# Tuning an antibody against PurS, swap by swap

The target was bacterial PurS, a subunit of the purine biosynthesis enzyme phosphoribosylformylglycinamidine synthase.

Target sequence: MIVAVNVHLKKGVLDPQGKAVHHALETLGFKDVDGVRVGKQILLDINTDDKEKAIEIAKKAADELLANPVIENYEIEVK

The binder was an antibody Fv with a heavy chain (HC) and a light chain (LC), each numbered sequentially here.

Starting design: VH: QVQLVQSGAEVKKPGASVKVSCKAFGYTFEVLVIHWVRQAPGQGLEWVGWIILQDGNTNYAQKFQGRVTMTRDTSISTAYMELSRLRSDDTAVYYCARPGGGSPGFGIWGQGTMVTVSS VL: DIQMTQSPSSVSASVGDRVTIACRASESIGLRLNWYQQRPGKAPQLLIYAARILQSGVPSRFSGSGSGTDFTLTINSLQPEDFATYYCQQDRGTTFTFGGGTKLEIK

This is the structural model for those sequences.
């Protein structure tokens, strides 16, 4: 089954990629966009039919490799 | 090419302060967490703390709480570490370091700054 | 704080030998362990991250193993450039700790 690990910057951490995208949107005339935050969705194809086991595997992968605890949070989402 | 370049060697007396700089080259869209690590002559590596370059948030090792201050100037992509009330056992090489390219671990290190504290 | 204990503190070996270096964490850190090599007069260099993954450009004679509290760095068939000091380091959370180091000397 497919499990998404949605990784994003912690609240208050400045996002250089988001700032660059925001500037580009302003240049293109999107003046009502007040900010941009960019994250990543990491899709794990986990070989199990057990939803609870799949979530546990995804959480462990996020805790041990996929998220940087200094600057990032994550959420798990079963697709 | 991402690299970290540090300020030059410092000689200080006990009770003084020292401020070491670390300039990041090779700008990317990444959030930069700059770590400071020191090494006394003939000794091991000791983590001092980190600063997030983009927002100025810091975290210090308990040993250095109250004596270390980390700051940054985002306009020149530079982090600073200031250590106050210096003692002779603060004599060390001070490194800045950061994670490289989405992998954990400190893949990128500055060249080190020797700080000598002597009476 | 998580304490990191390395052993041995030094080891003497010959070119071609197999060497293992141990690192123990005072509490479980999962796979959040890194290994560094430091040659005399140089900054440390990352060898292994996530306990087991070789950093790009690191020779395959280096390997890492372990999880939780007990970790090992192994160097197969030592080369002259491998004589250096090795450090483990935990990155489980928002504080960071190095082991005391292991000096690898030529016999």
């Amino acid at each position: 089954m497919i499990v998404a690990v949605n990784v994003h910057l912690k609240k208050g951490v400045l996002d250089p990629q988001g700032k660059a995208v925001h500037h580009a949107l302003e240049t293109l005339g999107f003046k009502d966009v007040d900010g941009v935050r960019v994250g990543k969705q990491i899709l794990l194809d986990i070989n199990t039919d057990d939803k609870e086991k799949a979530i546990e595997i995804a959480k462990k992968a996020a805790d041990e490799l996929l998220a940087n605890p200094v600057i990032e949070n994550y959420e798990i989402e079963v697709k | 090419q991402v690299q970290l370049v540090q300020s030059g060697a410092e000689v200080k007396k006990p009770g003084a302060s020292v401020k070491v700089s670390c300039k990041a080259f090779g700008y990317t869209f990444e959030v930069l967490v700059i770590h400071w690590v020191r090494q006394a002559p003939g000794q091991g590596l000791e983590w001092v703390g980190w600063i997030i370059l983009q927002d100025g948030n810091t975290n210090y090792a308990q040993k250095f709480q109250g004596r270390v201050t980390m700051t940054r100037d985002t306009s020149i992509s530079t982090a600073y570490m200031e250590l106050s009330r210096l003692r002779s056992d603060d004599t060390a090489v001070y490194y800045c370091a950061r994670p490289g390219g989405g992998s954990p671990g400190f893949g990128i290190w500055g060249q080190g700054t020797m700080v000598t504290v002597s009476s | 704080d998580i304490q990191m204990t390395q052993s041995p503190s030094s080891v003497s070996a010959s070119v071609g030998d197999r060497v293992t270096i141990a690192c123990r964490a005072s509490e479980s850190i999962g796979l959040r362990l890194n290994w560094y090599q430091q040659r005399p007069g140089k900054a440390p260099q990352l060898l292994i991250y996530a306990a087991r993954i070789l950093q790009s450009g690191v020779p395959s004679r280096f390997s890492g193993s372990g999880s939780g509290t007990d970790f090992t760095l192994t160097i197969n068939s030592l080369q002259p450039e491998d004589f250096a000091t090795y450090y483990c380091q935990q990155d489980r959370g928002t504080t960071f700790t190095f082991g005391g180091g292991t000096k690898l000397e030529i016999k």

Every structure and outcome below was predicted by computer, and none was measured in a lab.

The starting design sat on a largely hydrophobic patch. HC Val33, HC Trp50 and LC Phe96 surrounded target Val70, HC Ile52 met target Ile71, and HC Val31 nestled among target Leu9, Val13, Pro16 and Ile71. On one flank, HC Gln54 lay against target Leu14 and Pro16, and HC Phe29 against target Gln17 and Ala20. On the other, HC Pro104 touched target Leu65, while LC Leu31 and LC Arg32 rested on target Glu64. That arginine also hydrogen-bonded to the target's backbone.

Each variant was made from the best design so far, called the parent, and compared with it.

## 1. LC Arg32→Tyr

LC Arg32→Tyr made predicted binding far weaker. The arginine had hydrogen-bonded to the backbone of target Asp63, Glu64 and Ala67, where an acidic helix runs into a loop. With tyrosine, the antibody could not be placed reliably. Exposed carbonyls at a helix end suit a positive group with several hydrogen-bond donors, a role tyrosine probably could not fill.

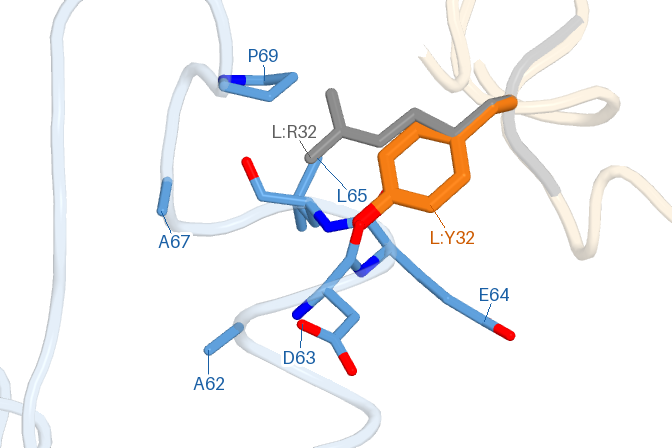
LC Arg32→Tyr overlaid on the parent's pose, with the old side chain gray, the new one orange and target residues, including Asp63, Glu64 and Ala67, blue. Only one of the repeated predictions is pictured each time, with dashes for its possible hydrogen bonds; the text follows the consensus of the predictions, so the two can differ.

## 2. HC Glu30→Met / LC Gly30→Tyr

The pair HC Glu30→Met / LC Gly30→Tyr ranked lower than the parent. The glutamate had only grazed target Pro16, and the glycine target Glu64. The variant gave no trustworthy binding geometry, so the loss could not be traced to either swap.

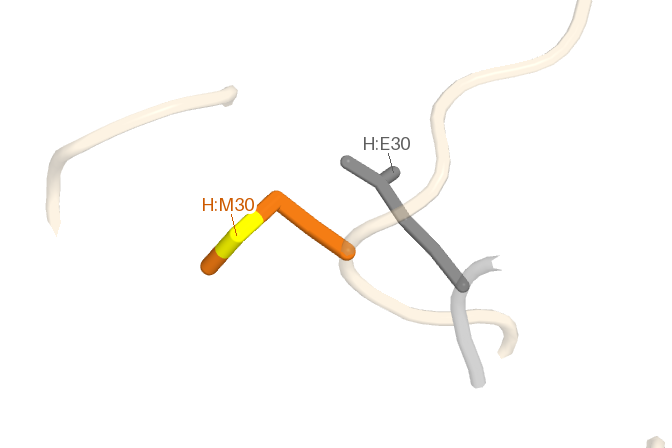
HC Glu30→Met, with no target residue close enough to draw.

## 3. HC Phe29→Arg / HC Ile52→Leu

Predicted binding was weaker with HC Phe29→Arg / HC Ile52→Leu. The parent's phenylalanine had covered target Gln17 and Ala20, and its isoleucine had met target Ile71, but the variant's placement was uncertain. A charge may have been unwelcome beside the alanine, or leucine's different branching may have fitted less well.

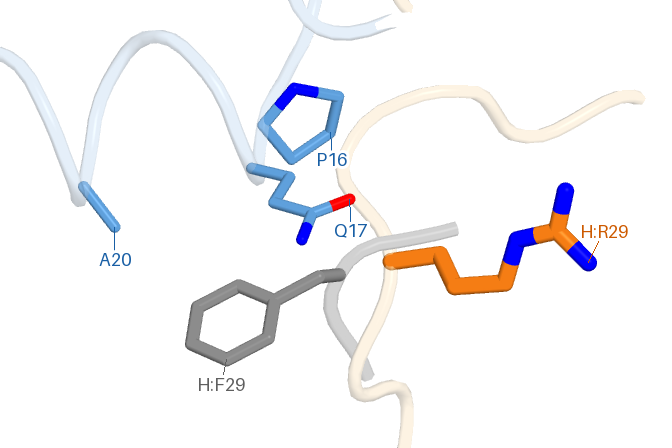
HC Phe29→Arg overlaid on the parent's pose, beside target Pro16, Gln17 and Ala20.

## 4. LC Thr94→Trp

With LC Thr94→Trp, the design ranked far lower. Threonine had sat just within reach of target Pro69 and Val70, and no dependable complex emerged with tryptophan. The large ring probably lacked room so close to the central cluster around that valine.

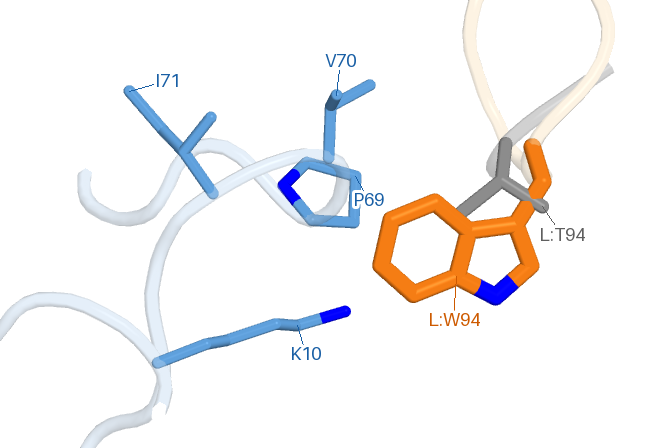
LC Thr94→Trp overlaid on the parent's pose, with target Lys10, Pro69, Val70 and Ile71.

## 5. HC Asp55→Trp

HC Asp55→Trp weakened predicted binding. Aspartate had skimmed the target loop at Gly12, Val13 and Leu14, whereas the variant had no well-defined docking position. Although this loop carries hydrophobic side chains, its backbone may have suited a small polar neighbor better than a bulky aromatic one.

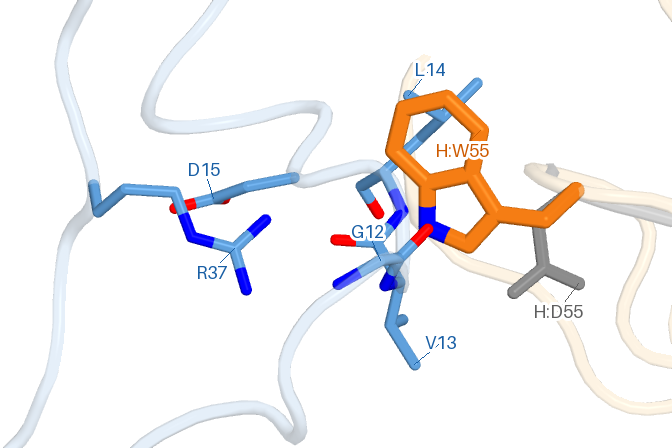
HC Asp55→Trp overlaid on the parent's pose, near target Gly12, Val13 and Leu14.

## 6. HC Asp55→Trp / LC Gly93→Val

The combination HC Asp55→Trp / LC Gly93→Val ranked lower. Both original residues had made only glancing contact, the aspartate with target Gly12 through Leu14 and the glycine with target Pro69 and Val70. The new complex was too uncertain to read. Since tryptophan alone had already lost ground, this showed only that valine did not rescue it.

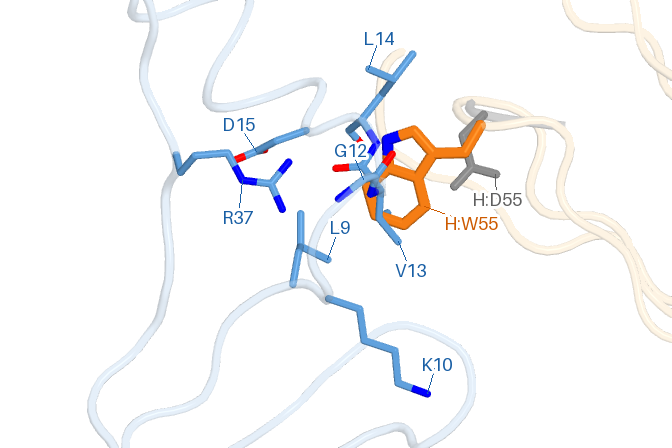
HC Asp55→Trp from the double swap, overlaid on the parent's pose near target Gly12, Val13 and Leu14.

## 7. LC Arg92→Asp

Predicted binding became far weaker after LC Arg92→Asp. The arginine had merely brushed target Pro69, yet without it the antibody found no convincing position. So faint a contact did not explain the drop. One possibility was that reversing the charge hurt on the side facing target Asp63 and Glu64.

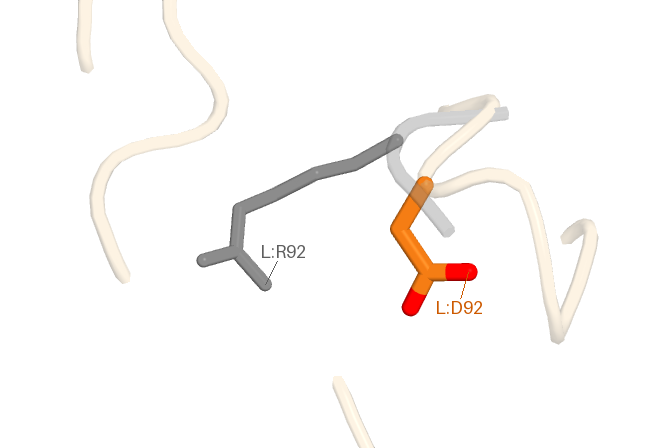
LC Arg92→Asp, with no target residue within drawing range.

## 8. HC Asn57→Gln / HC Phe106→Trp

HC Asn57→Gln / HC Phe106→Trp ranked higher, and this variant became the parent. Neither original residue had held a steady contact with the target. HC Gln57 now hydrogen-bonded to the backbone of target Gly12, and nearby HC Asp55 settled against target Leu14, while HC Trp106 still made no lasting contact.

Glutamine is one methylene longer than asparagine, which plausibly brought its amide within reach of the loop. The swaps were never tested apart, however, so the tryptophan may also have helped from within the antibody.

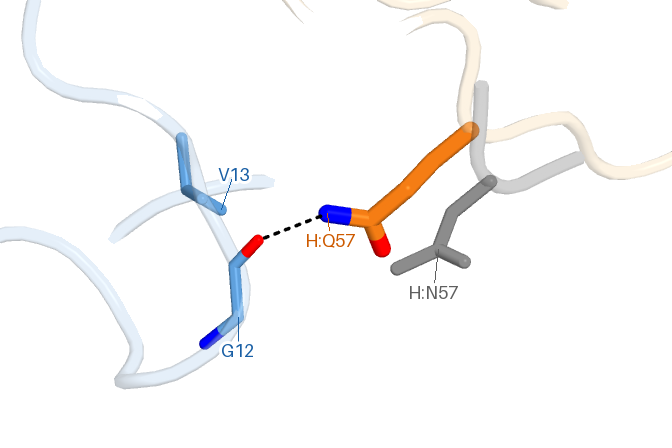
HC Asn57→Gln beside target Gly12 and Val13.

## 9. HC Thr58→Ile

HC Thr58→Ile gave stronger predicted binding and was carried forward. Neither side chain engaged the target consistently, so the contacts offered no explanation. Isoleucine may have steadied the segment that presents neighboring HC Gln57.

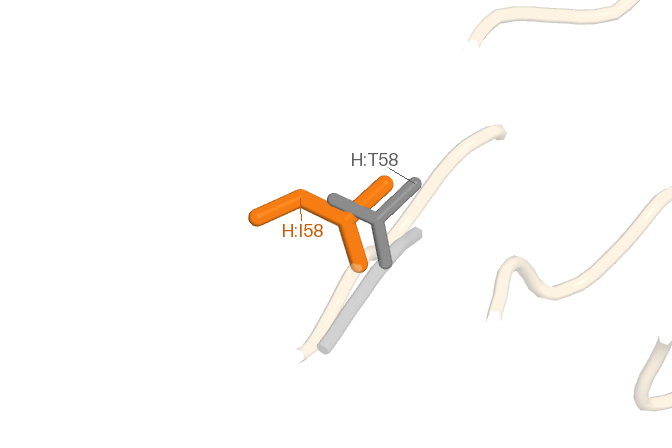
HC Thr58→Ile, with no target residue near enough to show.

## 10. HC Phe29→Leu

The variant carrying HC Phe29→Leu ranked lower, leaving the parent in place. Phenylalanine had spanned target Gln17 and Ala20, but leucine reached only Gln17, and HC Val31 lost its contact with target Pro16. Across the interface, LC Arg32 gained a hydrogen bond to the backbone of target Ala62 and a contact with target Leu65. Those gains apparently did not make up for the looser fit on the HC side.

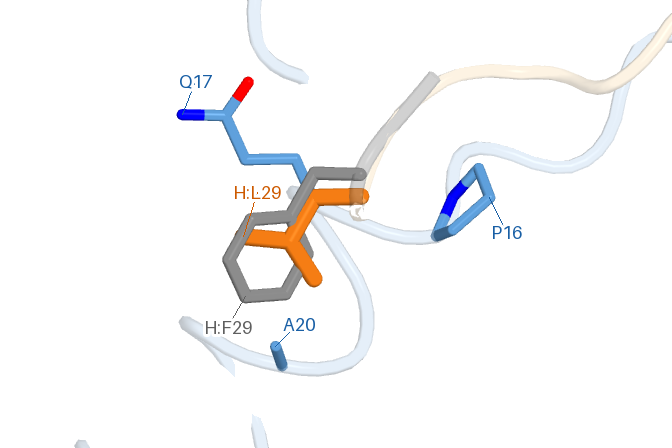
HC Phe29→Leu beside target Pro16, Gln17 and Ala20.

## 11. HC Ser103→Arg

Predicted binding grew stronger with HC Ser103→Arg, which joined the parent. Like the serine, the arginine had no persistent target contact to account for the gain. Its neighbor HC Pro104 lay on target Leu65, next to acidic target Asp63 and Glu64, so longer-range charge attraction was one possible cause.

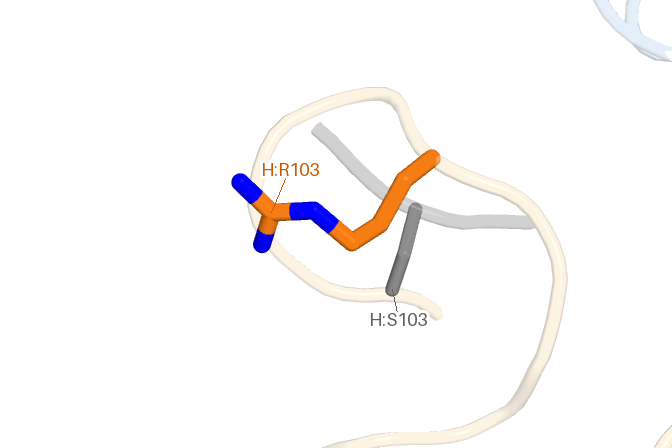
HC Ser103→Arg, with no target residue close enough to appear.

## 12. HC Phe29→Leu / HC Pro99→Asn

Together, HC Phe29→Leu / HC Pro99→Asn ranked higher, and both swaps were kept. This time leucine preserved phenylalanine's contacts with both target Gln17 and Ala20. HC Asn99 lightly touched target Asn68, whereas the proline had made no steady contact.

The same leucine had fared worse in variant 10, so its effect seemed to depend on context. Replacing a rigid proline may have let the antibody settle differently, although the parent had also acquired HC Arg103 in the meantime.

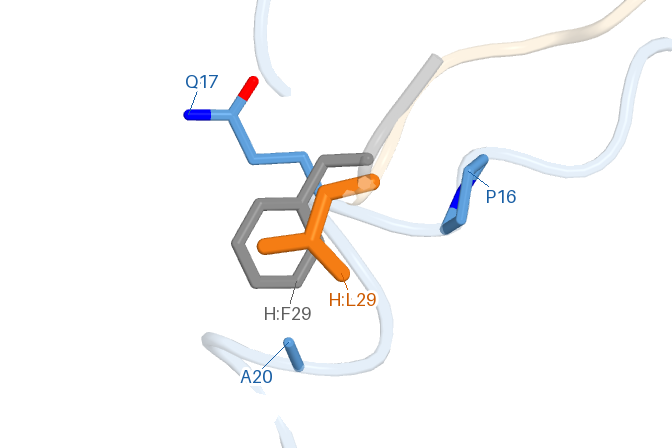
HC Phe29→Leu from the double swap, with target Pro16, Gln17 and Ala20.

## 13. HC Asp55→Ala / LC Gly30→Tyr

HC Asp55→Ala / LC Gly30→Tyr left predicted binding far weaker. In this parent, HC Asp55 both leaned on target Leu14 and hydrogen-bonded to its backbone, while LC Gly30 just grazed target Glu64. The variant could not be positioned with any certainty. Alanine's side chain cannot make that hydrogen bond, a likely cost, but the added tyrosine may have contributed too.

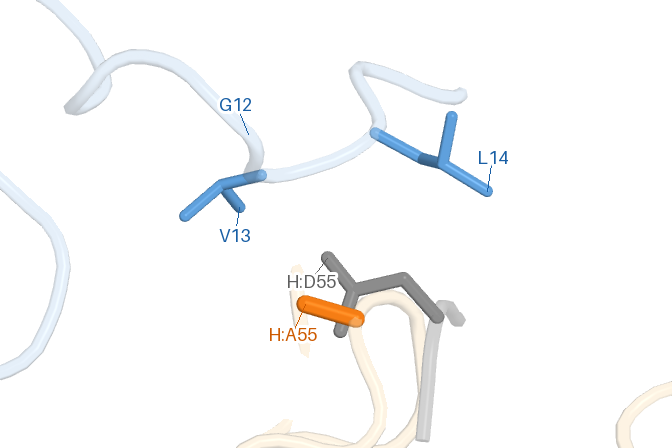
HC Asp55→Ala beside target Gly12, Val13 and Leu14.

## 14. HC Trp50→Tyr / HC Ile52→Val

The design ranked far lower with HC Trp50→Tyr / HC Ile52→Val. The smaller residues kept their respective partners, target Val70 and Ile71, and HC Val33 gained a contact with that isoleucine. However, HC Val31 lost target Pro16, HC Gln54 lost target Leu14, and HC Asp55 lost its hydrogen bond to the same leucine. Shrinking the center probably shifted the antibody enough to loosen this flank.

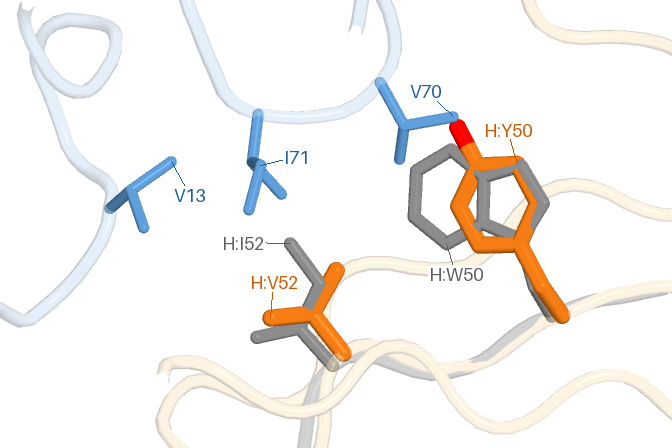
HC Trp50→Tyr / HC Ile52→Val with target Val13, Val70 and Ile71.

## 15. HC Leu29→Ile / LC Arg92→Phe

Far weaker predicted binding followed HC Leu29→Ile / LC Arg92→Phe. Isoleucine, which branches closer to the backbone than leucine, kept target Gln17 but missed target Ala20. Phenylalanine gave up the arginine's faint touch on target Pro69. Either swap could have been responsible, since losing that alanine contact and replacing that arginine had each accompanied an earlier drop.

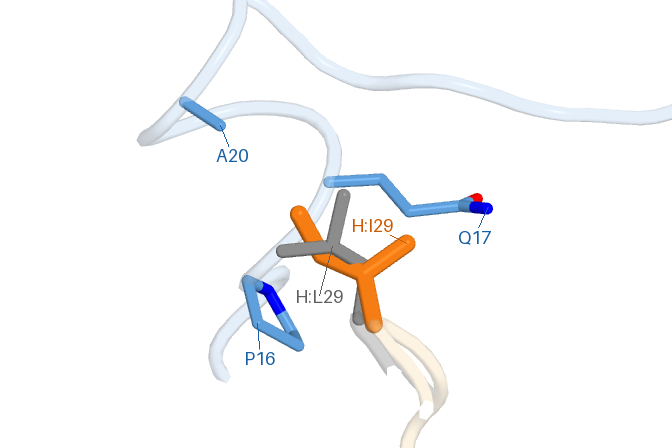
HC Leu29→Ile beside target Pro16, Gln17 and Ala20.

## 16. LC Arg92→Asn

On its own, LC Arg92→Asn ranked far lower. The marginal contact with target Pro69 disappeared, and HC Gln54 slipped off target Leu14. Asparagine is neutral, so an added negative charge could not be the whole story at this position. More likely the arginine supplied something useful, perhaps its positive charge or support for its own loop.

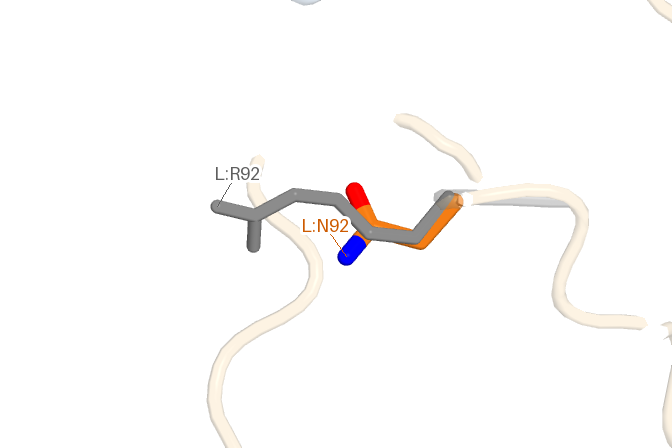
LC Arg92→Asn, with no target residue near enough to draw.

## 17. HC Glu30→Asp / LC Gly30→Tyr

Predicted binding was far weaker for HC Glu30→Asp / LC Gly30→Tyr, and the parent stayed. Aspartate skimmed target Pro16 just as glutamate had, while tyrosine made fuller contact with target Glu64 than glycine had. These contacts did not explain the loss. Every variant containing LC Tyr30 ranked lower, hinting that the loop needed glycine's flexibility, but that swap was never made alone.

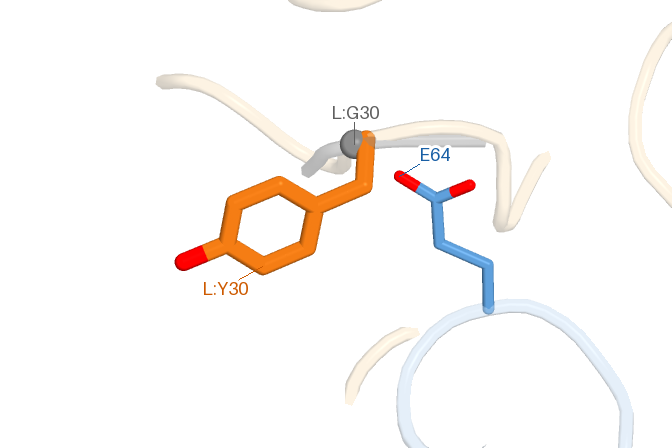
LC Gly30→Tyr beside target Glu64.

## The best design

Variant 12 was the best overall, ranking far higher than the start with a confidently predicted interface. It carried HC Phe29→Leu / Asn57→Gln / Thr58→Ile / Pro99→Asn / Ser103→Arg / Phe106→Trp, and its LC was unchanged.

Final design: VH: QVQLVQSGAEVKKPGASVKVSCKAFGYTLEVLVIHWVRQAPGQGLEWVGWIILQDGQINYAQKFQGRVTMTRDTSISTAYMELSRLRSDDTAVYYCARNGGGRPGWGIWGQGTMVTVSS VL: DIQMTQSPSSVSASVGDRVTIACRASESIGLRLNWYQQRPGKAPQLLIYAARILQSGVPSRFSGSGSGTDFTLTINSLQPEDFATYYCQQDRGTTFTFGGGTKLEIK

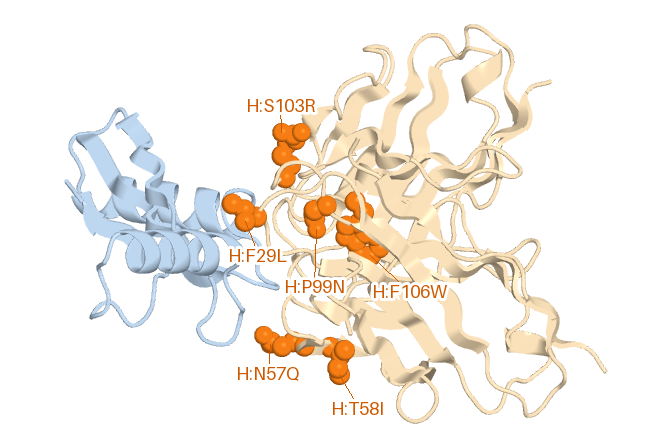
The final complex, with the target pale blue, the binder pale orange and side chains that differ from the start as orange spheres.

## What PurS wanted from a binder

The predictions favored a well-filled hydrophobic center: HC Val33, HC Trp50 and LC Phe96 around target Val70, with HC Val31 and HC Ile52 on target Ile71. At HC position 29, they preferred a nonpolar side chain reaching both target Gln17 and Ala20, as phenylalanine did and leucine could in a suitable background.

Around that center, they favored polar side chains able to reach the target's backbone: LC Arg32 at target Asp63 and Ala67, HC Asp55 at target Leu14, and HC Gln57 at target Gly12. They also preferred HC Ile58, HC Arg103 and LC Arg92, despite little or no direct contact.

The predictions argued against replacing LC Arg32 or LC Arg92, against shrinking HC Trp50 and HC Ile52 together, and against filling the rim with large aromatics at LC position 94, HC position 55 and possibly LC position 30.